# Side chains at an antibody interface with a LuxR-type domain

The target is an HTH luxR-type domain-containing protein from a Bacillota bacterium.

Target sequence: MAQLPSPHRPNLLDQLSPREREILPLVAQGKDNREIGSILFISEKTAKNYVTSIRKKLGLKNRTQIALFALKEGIINLDDTID

Starting antibody Fv, numbered sequentially along its heavy (H:) and light (L:) chains: VH: EVKLEESGGGLVQPGGSMKLSCAASGFTFSNHNMDWVRQSPEKGLEWVAEISSKAFGGAIHYAESVKGRFTVSRDDSKSSVYLQMNSLRAEDTGIYYCSGKDYDYWGQGTLVTVSA VL: QVVLTQSPGIMSASPGEKVTITCSASSSVSFFYWFQQKPGTSPKLWIYSTSNLASGVPARFRGSGSGTSYSLTISRMEAEDAATYYCQQYGPDSVTFGGGTKLEIK

Structure prediction before any mutation:
């Protein structure tokens, strides 16, 4: 049974590893892979791999959809999405 | 329910070999990196090896103390990860844990004793 | 390789007492975790990404820190919190654990 998020059920966020859950809000805030790498002390290529893994696990097509998903789930606010 | 179950531990002489297995269930095994971590009274918790998911290119990394002696592998069709240990030393003695999903999941551990 | 130094090695606390365990890193880390382990059991992920409580972890636990200095705090000690706590860092070149802090109930 496919369901959109509810407060009492496992959701798509449970698919993400702890590291991916840390990276998700950064992507949603509009950080690019170089910026994420600087924040977390990882390479730009490693950051790209995490973003790709997040996108695929959530079934999303691109970074814009990741940001919309994060807003929908309350992970970030609109005030957080622009510099 | 998530379950990781290690097996294959036991007593072995120095210089010997042993293969550990870890069978996983209750999650999409192929999506997650898997690690071997060992624990002893002398060294505490010590990371041994990581084998990443296909999404991360299946990359393999070893602790310096085991490079050239241990080989990690995985079989996603059997939801299993393995650790082949060769040229065993007394300092390899410990409880070996299988762990996954960035250490969110842990098995019960299997005891490896390397002693003459 | 990043070395993690936990302090103290052993401590005791009475029920209701505030507990703080620290972990210092020899250089900056990418990801920082805490694990709880009770005798005869495997480690459990307790706090991930410095300050996020893992599933089922009581709200009295808090993680904090940045750079090279991290801590785990229990606001009010409970008997069930007696355990050994390990810090861990994950980075591009290494995965290392601290030596552990054994927390006992008085």
């Amino acid at each position: 049974m496919a369901q959109l998020p509810s407060p009492h059920r496992p959701n798509l966020l449970d698919q993400l590893s702890p590291r991916e859950r840390e990276i998700l809000p950064l992507v949603a805030q509009g950080k690019d892979n170089r910026e994420i790498g600087s924040i977390l002390f990882i390479s730009e290529k490693t950051a790209k791999n995490y973003v790709t893994s997040i996108r695929k696990k959530l079934g999303l097509k691109n970074r814009t959809q990741i940001a919309l998903f994060a807003l929908k789930e309350g992970i970030i606010n609109l005030d957080d999405t622009i510099d | 329910e998530v379950k990781l179950e290690e097996s294959g531990g036991g007593l072995v002489q120095p210089g010997g070999s042993m293969k550990l297995s870890c069978a996983a269930s209750g999650f999409t095994f192929s999506n997650h990196n898997m690690d071997w971590v060992r624990q002893s009274p002398e060294k505490g918790l010590e990371w041994v090896a990581e084998i990443s998911s296909k999404a991360f290119g299946g990359a393999i990394h070893y602790a310096e103390s085991v490079k050239g002696r241990f080989t990690v592998s995985r079989d996603d069709s059997k939801s299993s990860v393995y650790l082949q240990m060769n040229s065993l030393r007394a300092e390899d003695t410990g409880i070996y844990y299988c762990s996954g999903k960035d250490y969110d999941y842990w098995g019960q551990g299997t005891l490896v004793t390397v002693s003459a | 390789q990043v070395v993690l130094t936990q302090s103290p090695g052993i401590m005791s606390a009475s029920p209701g007492e505030k507990v703080t365990i620290t972990c210092s890193a020899s250089s900056s880390v990418s990801f920082f975790y805490w694990f709880q382990q009770k005798p005869g059991t495997s480690p459990k992920l307790w706090i991930y990404s410095t300050s996020n409580l893992a599933s089922g972890v009581p709200a009295r636990f808090r993680g904090s820190g940045s750079g090279t200095s991290y801590s785990l705090t229990i606001s009010r000690m409970e008997a069930e919190d007696a355990a050994t706590y390990y810090c861990q860092q994950y980075g591009p070149d290494s995965v290392t654990f601290g030596g552990g802090t054994k927390l006992e109930i008085k």

All structures and binding effects here were predicted by computer, and none was measured.

## CDR-H3 and CDR-H2

The H:D104->W variant was predicted to leave the binder better able to bind the target. Both side chains at this CDR-H3 position rested against the target's P18 (target residues carry no prefix). Tryptophan may have covered the nonpolar proline ring better than the short aspartate did. It entered the baseline, the best design so far.

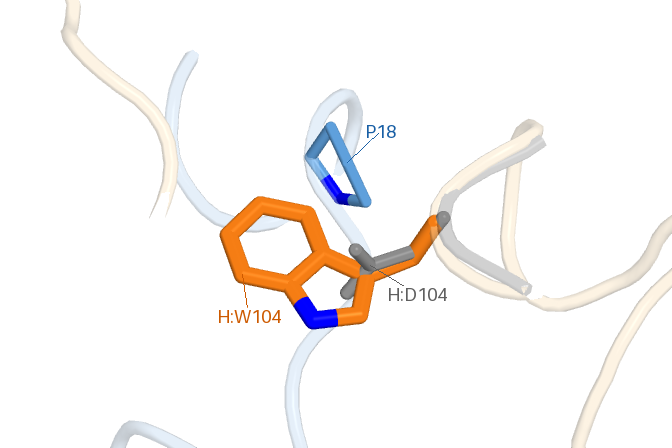
H:D104->W beside P18, with the old side chain gray, the new one orange and the target blue. Only one of the repeated predictions is pictured each time, with dashes for its possible hydrogen bonds; the discussion ignores those that don't recur across predictions.

The H:G57->D variant was expected to bind more tightly than the baseline. Glycine in CDR-H2 had made no consistent contact, whereas aspartate just reached K45. A negative charge near that lysine was plausibly helpful, and the substitution was kept.

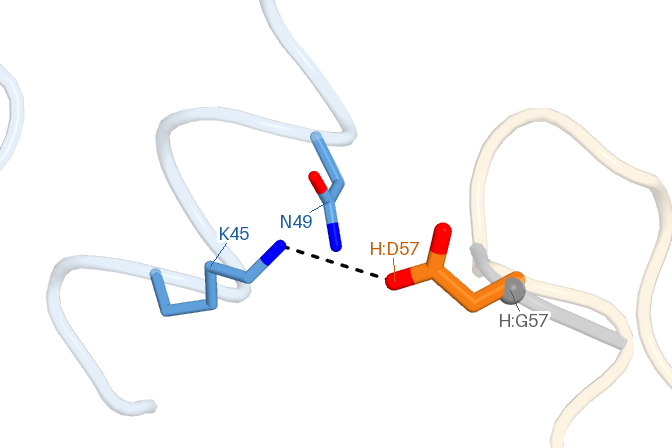
H:G57->D with the target's K45 and N49.

Predicted binding strength for H:N33->S/L:S49->K was far below the baseline's. H:N33 had only grazed R19, while L:S49 in CDR-L2 had hydrogen-bonded to E22. The variant could not be placed on the target with confidence, so neither substitution could be singled out, however attractive a lysine near a glutamate might look.

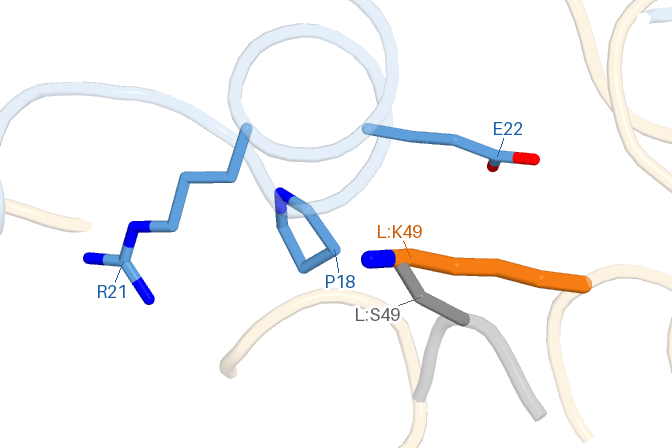
L:S49->K with the target's P18, R21 and E22.

The next trial introduced H:F56->W, and the modelled effect on binding was a large impairment. Phenylalanine in CDR-H2 had lain against N49 and Y50. Tryptophan kept both and added T46, but H:N31 lost touch with K57. The larger ring may have shifted the heavy chain along the target's helix.

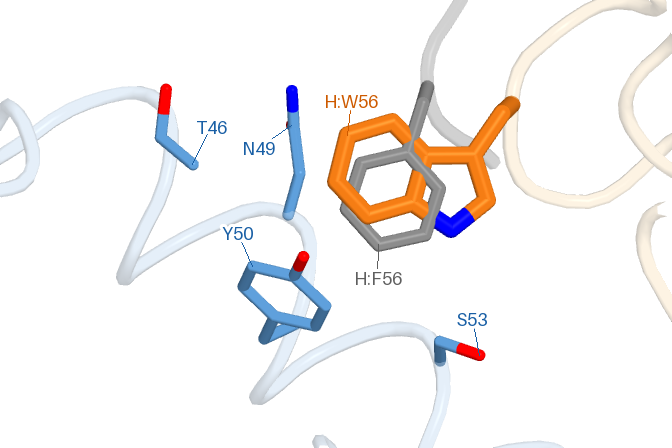
H:F56->W with the target's T46, N49, Y50 and S53.

## Around R19 and the neighboring loop

The L:S49->G/L:Y90->P variant was predicted to be about as able to bind as the baseline. Glycine gave up the hydrogen bond to E22. Proline in CDR-L3 stayed against R19 and hydrogen-bonded to it through the backbone, while L:Y33 bonded to the R19 backbone and L:P92 met I42. However, the H:E50 salt bridge to R19 and the H:D102 contacts with S17 disappeared. Gains and losses apparently cancelled, and the baseline stood.

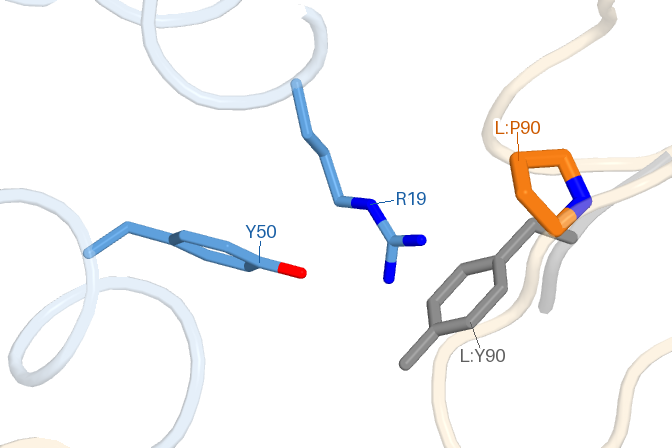
L:Y90->P with the target's R19 and Y50.

H:A55->V/L:S28->R was expected to tighten binding. In CDR-H2, alanine had merely brushed N49 and S53, whereas valine settled against both and T52. In CDR-L1, arginine preserved serine's contact with F41 and added a hydrogen bond to the S38 backbone. Either the fuller packing or the longer reach could have been responsible, and both substitutions were carried forward.

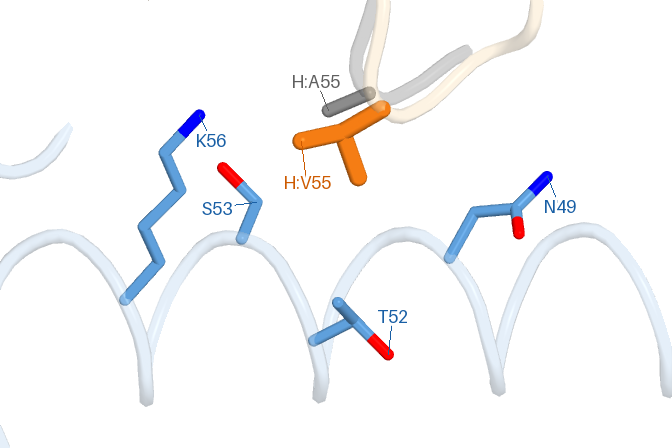
H:A55->V with the target's N49, T52, S53 and K56.

Computed binding strength for L:S30->G was lower than the baseline's. This CDR-L1 serine had hydrogen-bonded to the backbone of L40 and F41, which glycine, lacking a hydroxyl, only skimmed. L:P92 gained contact with F41, but H:N31 lost a backbone hydrogen bond to K57 and H:D57 lost a salt bridge it had by then formed with K45. The serine probably helped hold the binder in position.

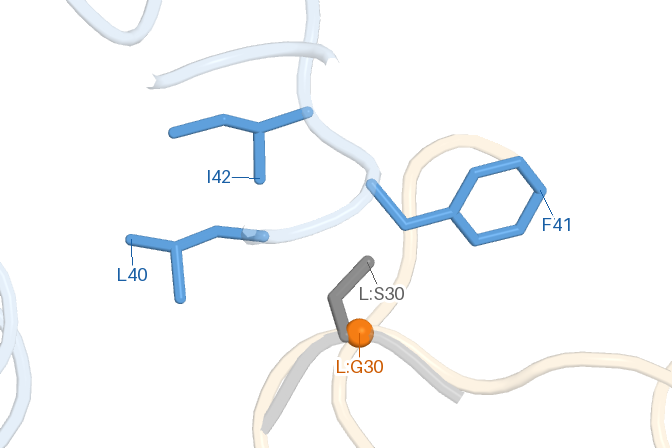
L:S30->G with the target's L40, F41 and I42.

## Near K57 and R19

With H:N31->D, the predicted result was essentially no net change in binding. Both residues at this CDR-H1 position touched K57 and hydrogen-bonded to it through their backbone, an interaction that needs no particular side chain. The new charge formed no salt bridge, and L:R28 lost its bond to S38. Asparagine stayed.

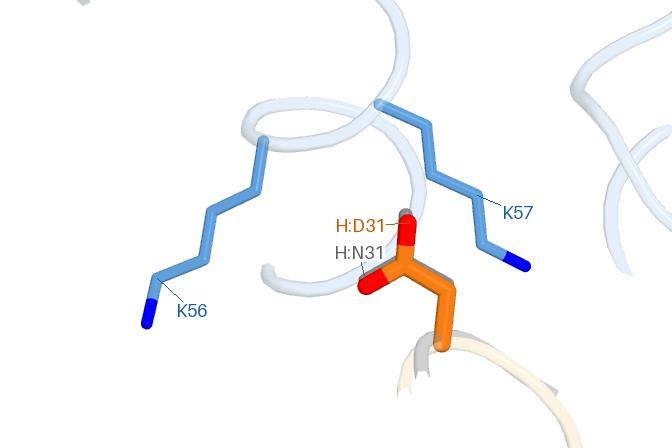
H:N31->D with the target's K56 and K57.

The L:Y90->D variant was predicted to be less able to bind. Aspartate traded tyrosine's packing against R19 for a salt bridge, while the H:D57 bridge to K45 vanished. Since R19 already had acidic partners in H:E50 and H:D102, another may have been worth less than a ring lying against it.

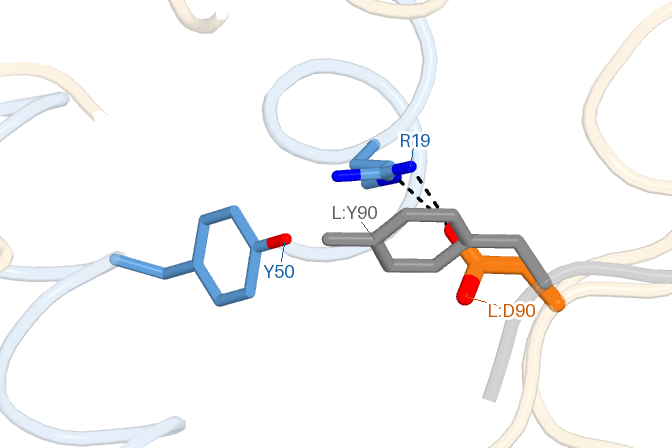
L:Y90->D with the target's R19 and Y50.

L:Y33->R was expected to bind less tightly than the baseline. The CDR-L1 tyrosine had hydrogen-bonded to R19, and arginine instead put a positive charge beside it. L:F31 gained I23, but H:D102 let go of S17 and L:R28 of S38. Repulsion between the arginines was a likely contributor.

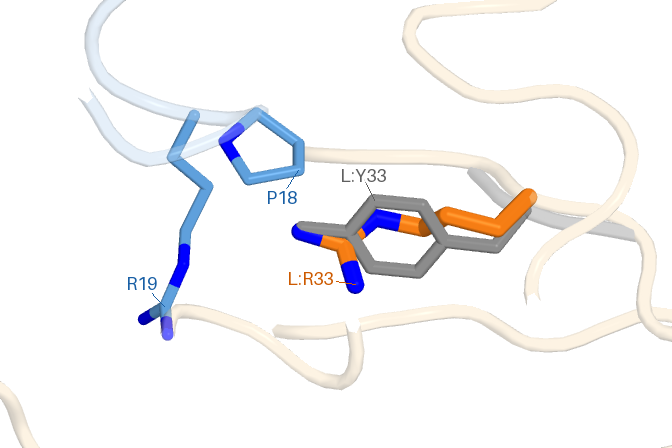
L:Y33->R with the target's P18 and R19.

Modelled binding strength for H:H32->N was higher than the baseline's. Histidine and asparagine both hydrogen-bonded to K57 from CDR-H1, and neighboring H:N31 actually lost its backbone bond to that lysine. The contacts did not explain the gain, but asparagine joined the baseline.

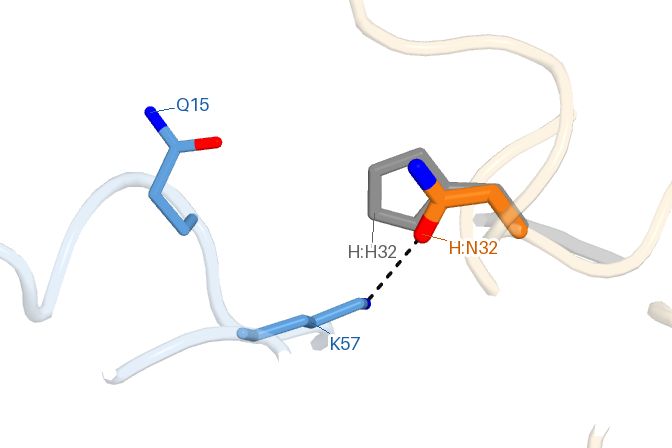
H:H32->N with the target's Q15 and K57.

## CDR-H2 and CDR-L1

The binder was next changed by H:D57->W, with a severe impairment of predicted binding. The salt bridge to K45 was gone, and tryptophan hardly reached N49. New contacts with Q15, P18 and F41 elsewhere did not compensate. Having outperformed both glycine and tryptophan, aspartate seemed valuable for its charge and modest size.

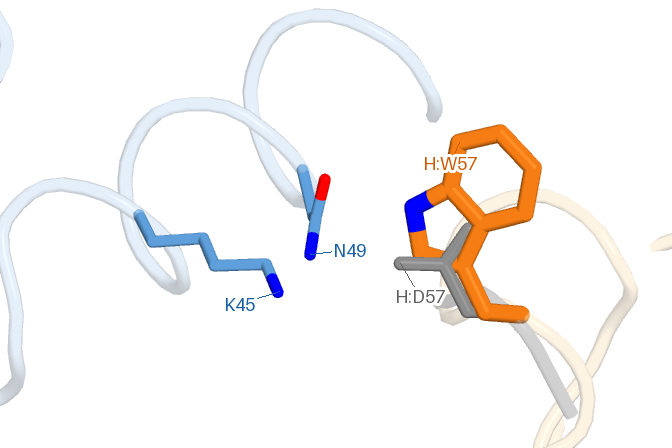
H:D57->W with the target's K45 and N49.

The H:V55->I/L:S30->D variant was predicted to be much less able to bind. Isoleucine touched N49, T52 and S53 just as valine had. Aspartate stayed against L40 and F41 but lost serine's hydrogen bonding, despite gains elsewhere at Q15 and P18. A carboxylate cannot normally donate to backbone carbonyls, which made it a suspect, though crowding by isoleucine could not be excluded.

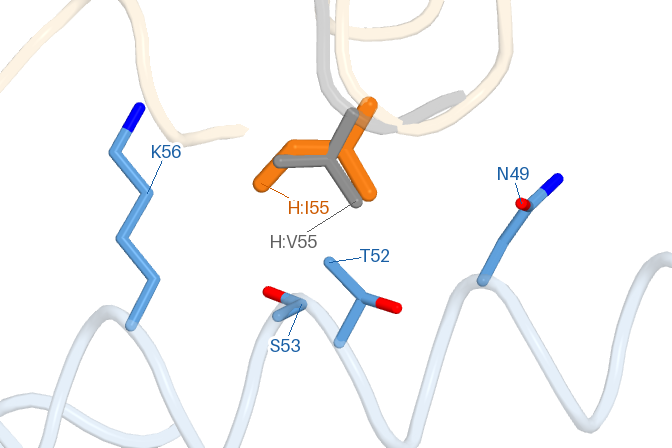
H:V55->I with the target's N49, T52, S53 and K56.

L:S30->G, tried on the baseline that now included H:N32, was again expected to weaken binding. The hydrogen bonding to L40 and F41 and the K45 salt bridge were lost as before, this time along with a hydrogen bond from L:Y90 to R19. Extra contacts from L:F31 to I42 and L:P92 to F41 evidently could not replace them.

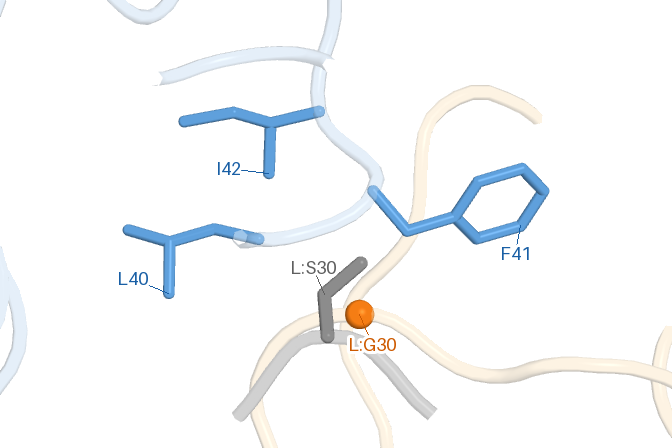
L:S30->G with the target's L40, F41 and I42.

## Beside P18 and R19

Predicted binding strength for H:W104->E was roughly level with the baseline's. Glutamate kept the P18 contact and formed a salt bridge with R21, although the positive H:K101 now sat near that arginine too. An aromatic ring thus seemed dispensable, and reaching farther than aspartate may have been what mattered. Tryptophan was retained.

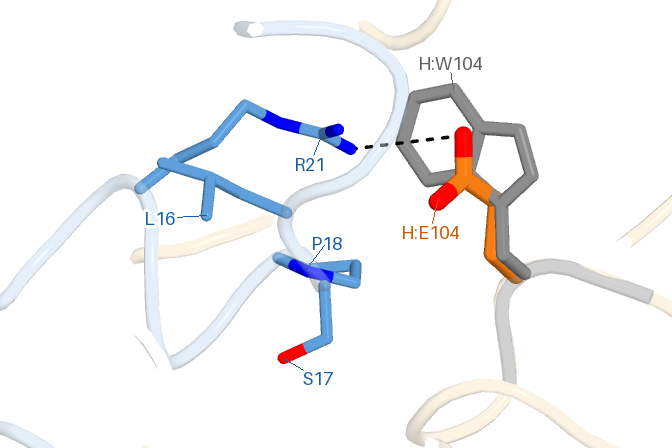
H:W104->E with the target's L16, S17, P18 and R21.

With L:Y33->Q/L:Y90->T, computed binding was greatly impaired. L:Y33 had only lightly touched P18 and R19 in this baseline, and glutamine made no lasting contact. Threonine stayed against R19 without L:Y90's hydrogen bond. L:F31 gained Y50, but the H:E50 salt bridge to R19 broke. Removing both tyrosines probably loosened the site around R19, though their shares could not be separated.

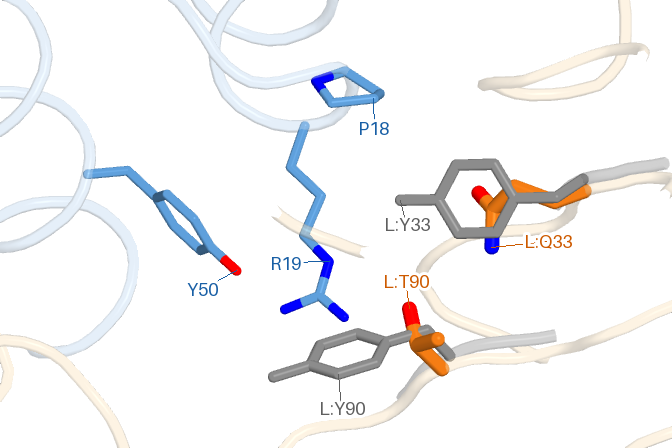
L:Y33->Q/L:Y90->T with the target's P18, R19 and Y50.

## What the target wants

The best design carried H:H32->N/H:A55->V/H:G57->D/H:D104->W/L:S28->R. It was predicted to bind far better than the starting antibody, with a confidently modelled interface.

Final sequences: VH: EVKLEESGGGLVQPGGSMKLSCAASGFTFSNNNMDWVRQSPEKGLEWVAEISSKVFDGAIHYAESVKGRFTVSRDDSKSSVYLQMNSLRAEDTGIYYCSGKDYWYWGQGTLVTVSA VL: QVVLTQSPGIMSASPGEKVTITCSASSRVSFFYWFQQKPGTSPKLWIYSTSNLASGVPARFRGSGSGTSYSLTISRMEAEDAATYYCQQYGPDSVTFGGGTKLEIK

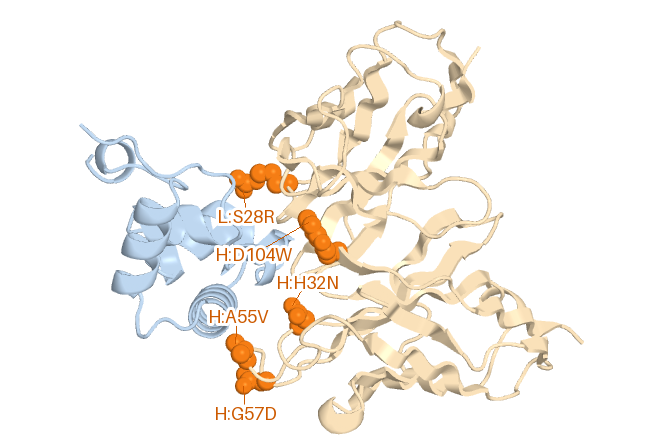
The final complex, with the target pale blue, the binder pale orange and side chains that differ from the start as orange spheres.

The predictions favor surrounding R19 with the acids H:E50 and H:D102 and the rings of L:F31 and L:Y90, while keeping tyrosine at L:33. Nearby, H:D102 and H:K101 hold S17 and the D14 backbone, and L:S49 bonds to E22, although that bond was lost without net cost in a paired substitution. P18, flanked by L:L45 and L:Y48, suits either tryptophan or glutamate at H:104.

Along the helix from K45 to K57, they favor aspartate at H:57 for K45, phenylalanine at H:56 against N49 and Y50, and asparagine at H:32 for K57. Valine at H:55 and arginine at L:28 are supported only as a pair. The backbone of L40 and F41 appears to want a small hydrogen-bond donor, serine, at L:30.

They argue against tryptophan at H:56 or H:57, a positive charge at L:33, aspartate at L:90, removing the L:30 hydroxyl and replacing both tyrosines near R19 with smaller polar residues. A new salt bridge or a wider contact was no guarantee of better predicted binding when existing interactions were lost along the way.